# Side-chain substitutions in a minibinder against a bacterial lyase

The target was a bacterial lyase, or possibly one domain of it.

Target sequence: MIEPLTPGQGARRVWADSQGAVWVSEWNSGHVSRYQPDTGTWTSWELPGDDPSTYAVYVDDTDTVWLSDFTANALVRFDPTTETFAEFRLPHQPGDVRQILGRSREVWGAESSADHLVLIRPTG

Starting minibinder: EKLEVRFFKVPVDYFRIIKDKKGRDVLQVVDTNPYYTLTVYVREDKNGDPVLEFVVKPNKDGQ

A model of the two together, with the target as the first chain:
Amino acid sequence: MIEPLTPGQGARRVWADSQGAVWVSEWNSGHVSRYQPDTGTWTSWELPGDDPSTYAVYVDDTDTVWLSDFTANALVRFDPTTETFAEFRLPHQPGDVRQILGRSREVWGAESSADHLVLIRPTG
Amino acid sequence: EKLEVRFFKVPVDYFRIIKDKKGRDVLQVVDTNPYYTLTVYVREDKNGDPVLEFVVKPNKDGQ
């Protein structure tokens, strides 16, 4: 049995990165957590902002982590190498992005309460 | 690098990524109510811009 570091985490979504680590969104704690099966190690990070509510998680092909935060009404990017967050606040409120998926150079979120797909991608 | 953020009005809860006959990634949204099933495909034009194709099929004869 694997026990996460954040008690009462409220897991919602999971995604594996290229190294086989498993990333977990934690609704109740407002964290994202990573499990490394090789070492059995959990690491956890709290999303920025006030009282975050983490729902979606997706790991792109560069091992960048993408999340949604219902409280901030935002998509959130996490770089695990630098341990830095970037927040992309959404104009339709509530957006309630429950799912994030991607394809090459594109990240897509489903704003299920706003009836929109949102796309983030490089311009150049 | 600079990022763009774009929005497309689609009745979506969940979506998936499928392959077309040429092996290209295509987003698919399926939205069903008692009257019809709407399938939305997000493809690319020649410039890489998203192009949405809407397909509507009536559900059951109680429509």
């Amino acid at each position: 049995m694997i026990e996460p570091l954040t008690p009462g985490q409220g897991a919602r979504r999971v995604w594996a990165d290229s190294q086989g680590a498993v990333w977990v969104s934690e609704w109740n704690s407002g964290h994202v957590s990573r499990y490394q099966p090789d070492t059995g190690t959990w690491t956890s990070w709290e999303l920025p902002g006030d009282d975050p509510s983490t729902y979606a998680v997706y790991v792109d092909d560069t091992d960048t982590v993408w999340l949604s935060d219902f409280t901030a009404n935002a998509l959130v990017r996490f770089d695990p190498t630098t341990e830095t967050f970037a927040e992309f606040r959404l104009p339709h409120q509530p957006g309630d992005v429950r799912q994030i998926l991607g394809r090459s150079r594109e990240v897509w979120g489903a704003e299920s309460s706003a009836d929109h797909l949102v796309l983030i991608r490089p311009t150049g | 690098e600079k990022l763009e953020v774009r929005f497309f009005k689609v009745p979506v809860d969940y979506f998936r990524i499928i392959k077309d006959k040429k092996g290209r990634d295509v987003l698919q949204v399926v939205d069903t109510n008692p009257y019809y099933t709407l399938t939305v495909y997000v493809r690319e034009d020649k410039n890489g811009d998203p192009v949405l194709e809407f397909v509507v099929k009536p559900n059951k004869d109680g429509q």

The site lay mostly on the target's β-strands, where nonpolar Leu101, Trp108, Leu117 and Leu119 were bordered by charged Arg103, Glu106 and Arg121. The binder's first strand paired, backbone to backbone, with target residues 115 to 123.

All structures and binding effects here were computed by a predictive model, not measured. Each mutant was built from and compared with the reference, the best design up to that point. Substitutions were always in the 63-residue binder, and any residue numbered above 63 belongs to the target.

## Arg6 to Phe, Phe7 to Tyr, Val42 to Met

Arg6 paired with the backbone of target Leu119, close to the like-charged Arg121. Phe7 lay against Leu90, Pro91, His92, Glu111 and Val118, and Val42 against Trp108. Here the substitutions sharply lowered predicted binding. The model could not place the mutant reliably, and no single change could be blamed.

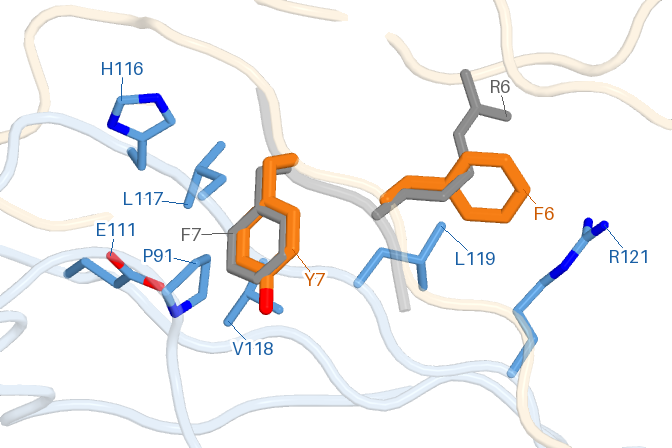
Arg6 to Phe and Phe7 to Tyr near target Pro91, Val118, Leu119 and Arg121, with old side chains gray, new ones orange and target residues blue. Only one of the repeated predictions is pictured each time, with dashes for its possible hydrogen bonds; a bond that most other predictions lack is treated as absent in the text.

## Arg6 to Leu, Phe8 to Tyr

Arg6 again sat near target Arg121, while Phe8 rested on Trp108 and Leu119 and paired with the Leu117 backbone. For this mutant, predicted affinity rose, and it became the reference. Leu6 kept its backbone bond and added side-chain contact with Leu119, while Tyr8 preserved the old ring's contacts. Trading charge repulsion for nonpolar contact probably helped, although neither substitution was tested alone.

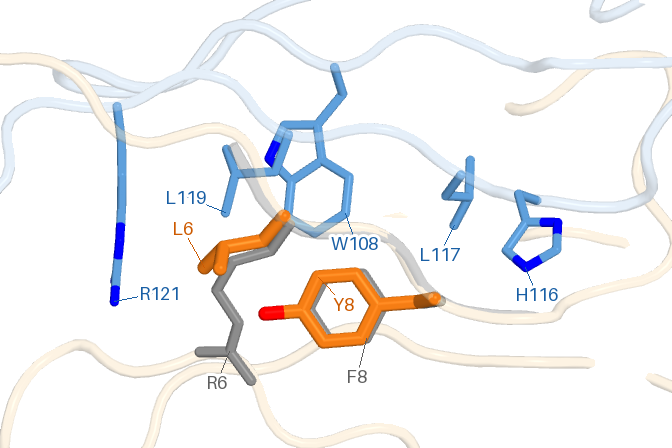
Arg6 to Leu and Phe8 to Tyr with target Trp108, Leu117, Leu119 and Arg121.

## Val29 to Phe

Val29 only grazed target Leu117. Checked in silico, the substitution looked like a major downgrade. No dependable complex emerged. Perhaps the ring was too large for the space, or disturbed the binder's own fold.

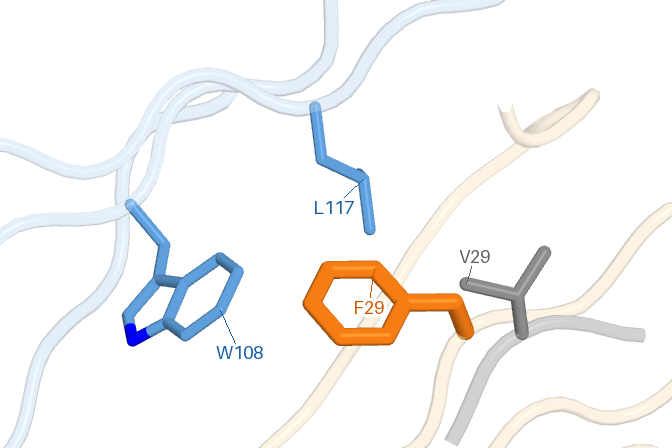
Val29 to Phe beside target Trp108 and Leu117.

## Tyr8 to Glu

Tyr8 covered target Trp108 and Leu119. Predicted affinity following the substitution turned out far lower, and the binder's placement became uncertain. Burying a carboxylate against nonpolar side chains costs it its water, which likely made Glu a poor replacement for a ring.

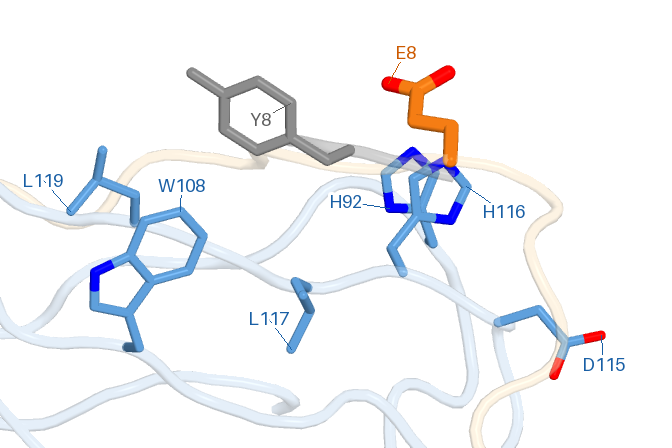
Tyr8 to Glu, overlaid on the reference pose, with target Trp108, Leu117 and Leu119.

## Glu1 to Tyr, Phe7 to Leu, Val12 to Met

Glu1 formed a salt bridge with target Arg105 and touched Pro122. Phe7 occupied the patch around Pro91, and Val12 met Ala110 and Leu117. Had the binder adopted these substitutions, the predicted result would have been a large loss of binding. With no trustworthy structure, the lost charge pair could not be separated from the two changes in shape.

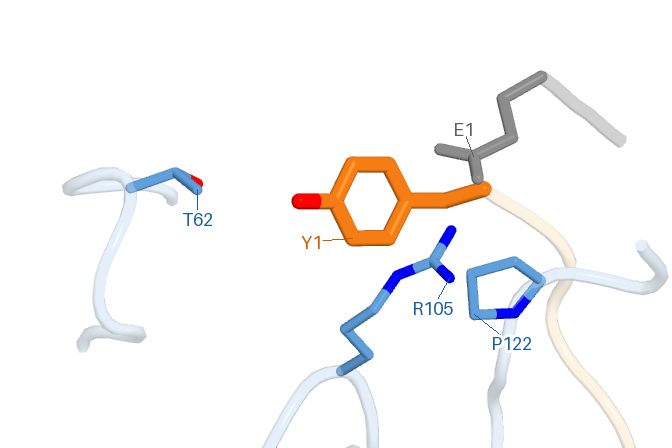
Glu1 to Tyr, overlaid on the reference pose, near target Arg105 and Pro122.

## Val42 to Ser, Glu44 to Phe

Val42 touched target Trp108 and hydrogen-bonded to Arg103 through its backbone. Glu44 formed a salt bridge with Arg103 but lay near the like-charged Glu106. The computed call was that binding was far down, with no settled docking arrangement. A polar group against Trp108 and a nonpolar ring among charges were both plausible mismatches.

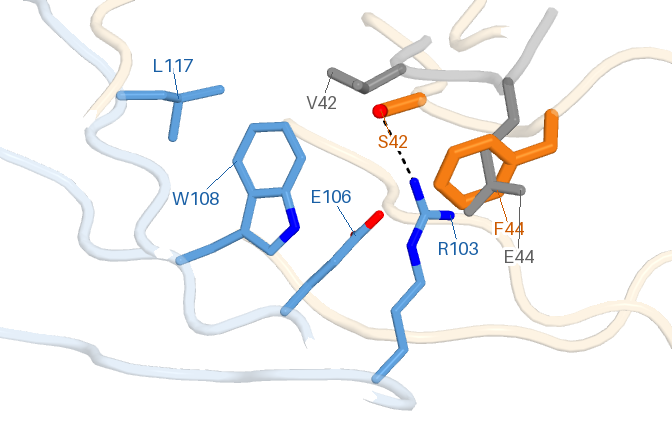
Val42 to Ser and Glu44 to Phe with target Arg103, Glu106 and Trp108.

## Leu27 to Ser

Leu27 leaned on target Arg103 and Trp108. Here the substitution greatly lowered predicted binding, and the model found no convincing fit. Serine was probably too short to replace leucine's nonpolar cover over the tryptophan.

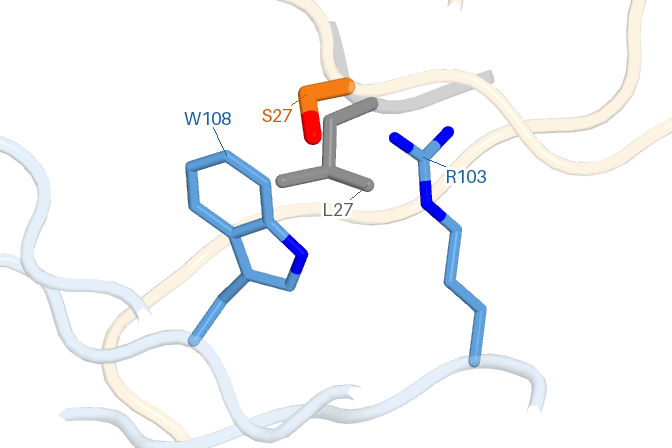
Leu27 to Ser, overlaid on the reference pose, with target Arg103 and Trp108.

## Lys9 to Ser, Tyr14 to Gln

Lys9 lay along target His116, and Tyr14 against Gln99. For this mutant, predicted affinity fell steeply, and its position on the target was unresolved. Both replacements offered less contact surface, but either might have been responsible.

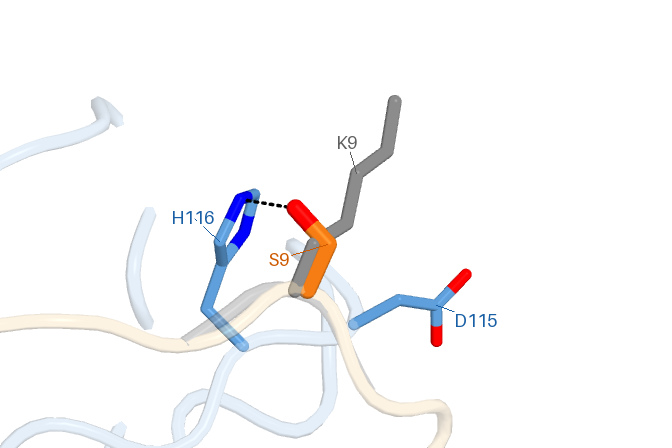
Lys9 to Ser beside target Asp115 and His116.

## Glu4 to Lys, Phe7 to Asp, Lys9 to Asp

Glu4 formed a salt bridge with target Arg121, Phe7 lay on the Pro91 patch, and Lys9 touched His116. Checked in silico, the trio looked like a severe downgrade. Lys4 kept the backbone pairing but lost the salt bridge, and Asp9 still touched His116. Asp7 retained Pro91 and hydrogen-bonded to His116, but gave up Leu90, His92 and Val118 and put its charge near Glu111. The new hydrogen bond apparently could not offset poorer packing and charge matching.

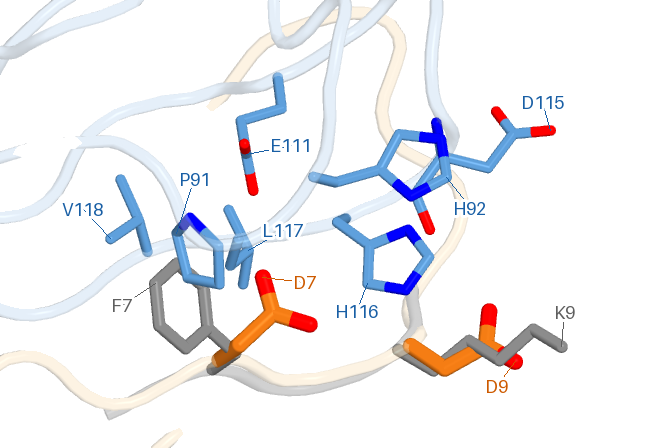
Phe7 to Asp and Lys9 to Asp with target Pro91, Glu111, His116 and Val118.

## Phe15 to Asn, Ile17 to Leu

Phe15 nestled among target Gln99, Leu101, Trp108, Ala110 and Leu117, while Ile17 touched Leu101 and Gly102. Predicted affinity following the substitutions turned out much lower, without a credible bound structure. A small polar amide in this largely nonpolar hollow was the likelier cause, though Leu17 could not be cleared.

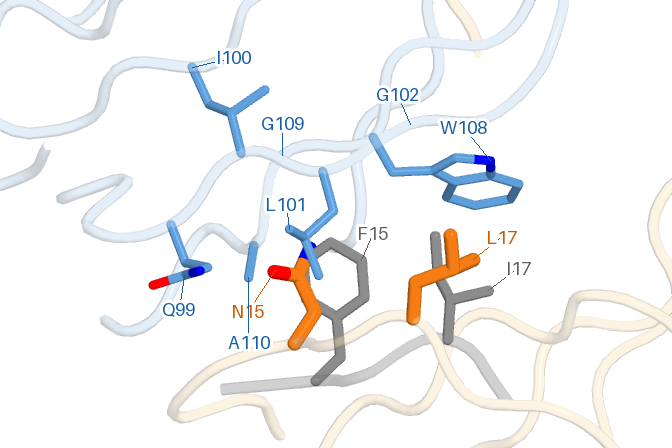
Phe15 to Asn and Ile17 to Leu with target Gln99, Leu101, Trp108 and Ala110.

## Val10 to Ile, Pro11 to Tyr

Val10 made backbone hydrogen bonds with target Asp115 and His116 and touched Leu117, while Pro11 merely brushed Asp115. Had the binder taken on this pair, a heavy loss of binding would have been expected. The complex was poorly defined. Proline restricts the backbone, so its removal may have loosened the loop, but extra bulk was another possibility.

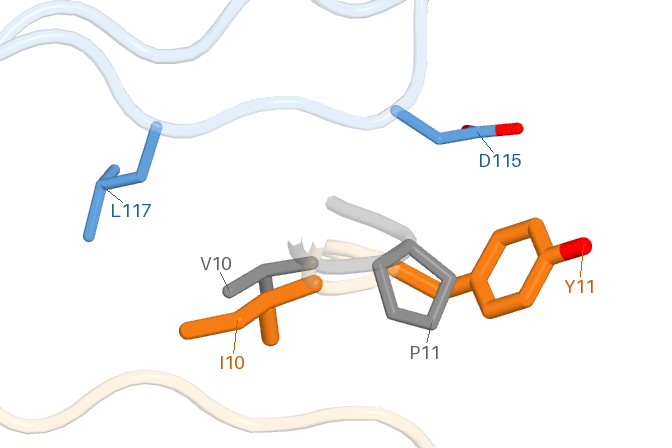
Val10 to Ile and Pro11 to Tyr near target Asp115 and Leu117.

## Asp49 to Asn

Asp49 formed a salt bridge with target Arg121. The computed call was that binding was about flat, and the reference was retained. Asn49 hydrogen-bonded to the same arginine, suggesting that a neutral polar partner sufficed here.

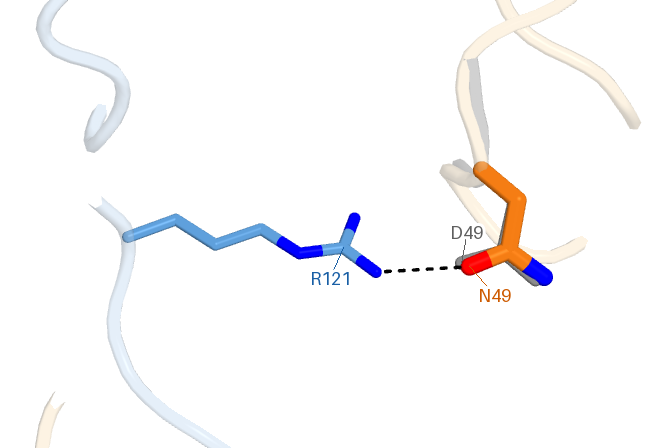
Asp49 to Asn beside target Arg121.

## Glu1 to Met, Lys9 to Gly

Glu1 paired with target Arg105 and touched Pro122, and Lys9 rested on His116. Here the substitutions strongly lowered predicted binding, leaving the binding mode unclear. Methionine could not keep the salt bridge, and glycine both removed a side chain and may have destabilized the pairing strand.

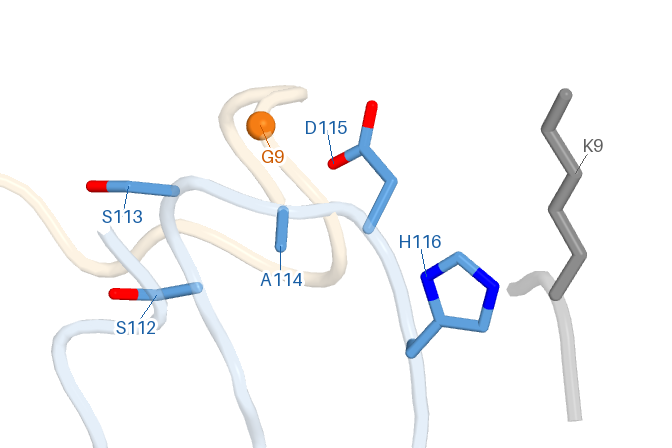
Lys9 to Gly, overlaid on the reference pose, near target Asp115 and His116.

## Glu44 to Arg

Glu44 sat between an attractive target Arg103 and a repulsive Glu106. For this mutant, predicted affinity rose, making it the new reference. Arg44 formed a salt bridge with Glu106, hydrogen-bonded to the Ser104 backbone and still lay against Arg103, which also gained a hydrogen bond from the backbone of binder Arg43. The reversal exchanged one charge pair and one repulsion for another of each, so the added hydrogen bonds and contact with Glu106 may have tipped the balance.

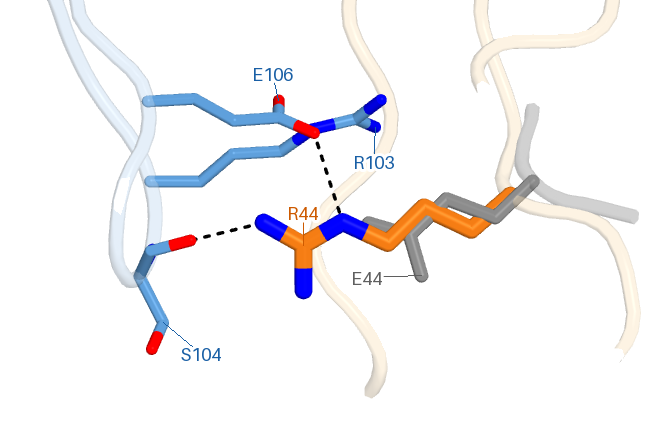
Glu44 to Arg with target Arg103, Ser104 and Glu106.

## Glu4 to Tyr, Phe7 to Leu

Glu4 held its salt bridge with target Arg121, and Phe7 spanned the surface from Leu90 to Val118. Checked in silico, the pair looked like a large downgrade, and no reliable geometry was obtained. Every mutant that replaced Phe7 had fared badly, hinting that its ring mattered, but each also carried other substitutions.

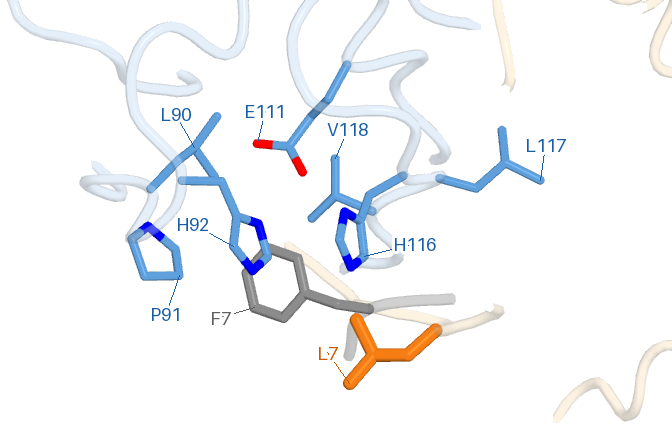
Phe7 to Leu, overlaid on the reference pose, with target Leu90, Pro91, His92 and Val118.

## Tyr8 to Ile, Val26 to Ile

Tyr8 bridged target Trp108 and Leu119, while Val26 had only marginal contact with Arg103. Predicted affinity following the substitutions turned out far lower. Ile8 kept Trp108 and the backbone pairing but lost Leu119, and Ile26 remained peripheral. Nearby, binder Val10 lost its bond to His116 and Val12 its contact with Leu117. Together with the Glu8 result, this suggested that position 8 needed a ring's breadth as well as nonpolar character.

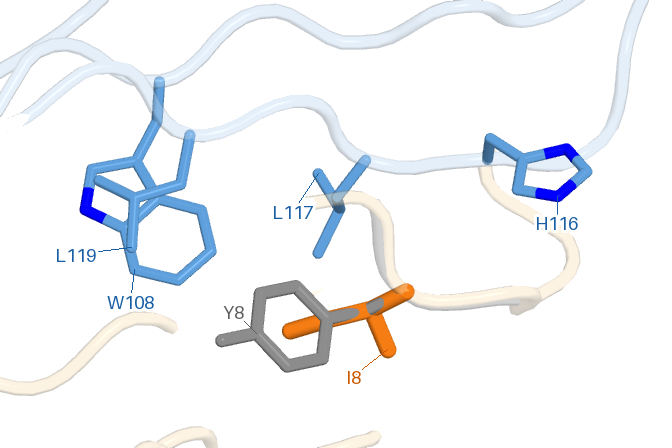
Tyr8 to Ile with target Trp108, Leu117 and Leu119.

## Phe15 to Met, Asp49 to Asn, Val56 to Thr

Phe15 filled the hollow by target Leu101 and Trp108, Asp49 paired with Arg121, and Val56 had no persistent target contact. Were the binder to take on all three, the model indicated, binding would improve, and this mutant became the reference.

Met15 kept most of the ring's contacts, adding Gly109 and giving up Leu117, which binder Val29 now met more fully. The Val12 backbone gained a hydrogen bond to Ser112, while Leu27 and Arg43 loosened their hold on Arg103. Asn49 again hydrogen-bonded to Arg121, and Thr56 stayed off the interface. Since Asn49 alone had been neutral earlier, repacking around the flexible, nonpolar methionine was a plausible explanation, though Thr56 might have acted through the fold.

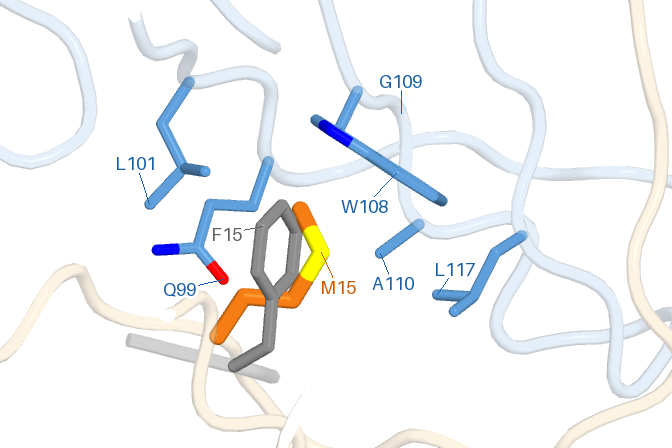
Phe15 to Met with target Gln99, Leu101, Trp108, Gly109, Ala110 and Leu117.

## Arg16 to Phe, Arg43 to Gly

Arg16 skimmed target Leu101, and Arg43 skimmed Arg103. The computed call was that binding was far down. Phe16 remained marginal and the Gly43 backbone hydrogen-bonded to Arg103, while binder Val10 and Val12 lost their bonds to His116 and Ser112. These modest shifts did not readily explain so large a drop.

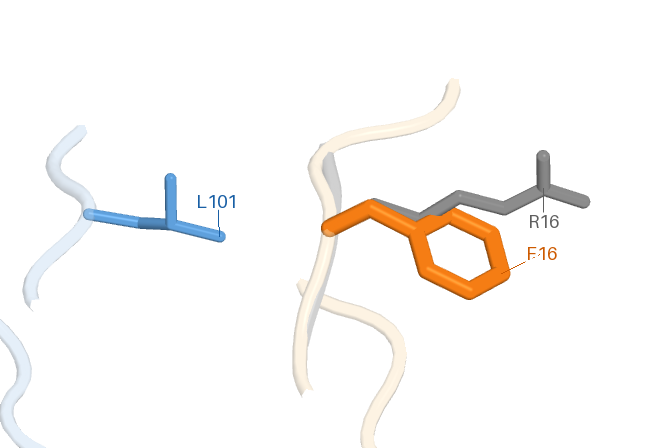
Arg16 to Phe near target Leu101.

## Leu27 to Ala

In this reference, Leu27 rested against target Leu101 and Trp108. Here the substitution drastically lowered predicted binding, and the model could not dock the mutant with certainty. Because nonpolar alanine fared poorly just as polar serine had, the missing bulk was the likely problem.

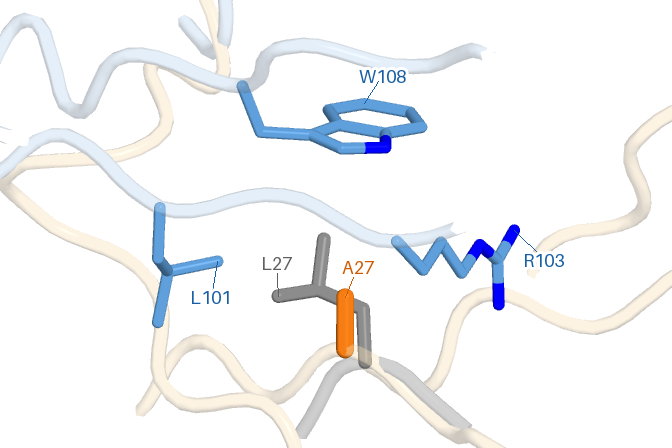
Leu27 to Ala, overlaid on the reference pose, with target Leu101, Arg103 and Trp108.

## The resulting design

The best design carried Arg6 to Leu, Phe8 to Tyr, Phe15 to Met, Glu44 to Arg, Asp49 to Asn and Val56 to Thr. It was predicted to bind far better than the start, with a confidently modelled interface.

Final sequence: EKLEVLFYKVPVDYMRIIKDKKGRDVLQVVDTNPYYTLTVYVRRDKNGNPVLEFVTKPNKDGQ

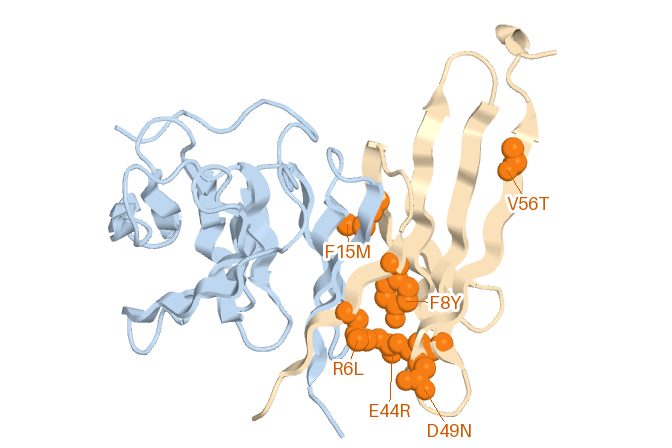
The whole final complex, with the target pale blue, the binder pale orange and side chains that differ from the start as orange spheres.

## What this target wants from a binder

The predictions favored a strand paired along target residues 115 to 123, with nonpolar cover over Leu101, Trp108, Leu117 and Leu119. On the binder, that meant an aromatic ring at 8, leucine's bulk at 27, a sizeable nonpolar residue such as Met or Phe at 15, and compact Val at 29. Leu suited position 6. Keeping Phe7, Glu4, Lys9, Val42 and the Val10–Val12 loop was also favored, though that evidence came only from combined substitutions.

At the charged rim, the predictions preferred Arg at 44, reaching target Glu106 and Ser104, and accepted either Asp or Asn at 49 opposite Arg121. They argued against putting charged or small polar groups on the nonpolar surface, shrinking position 27, enlarging Val29 to a ring, or assuming that a residue with little target contact was free to change.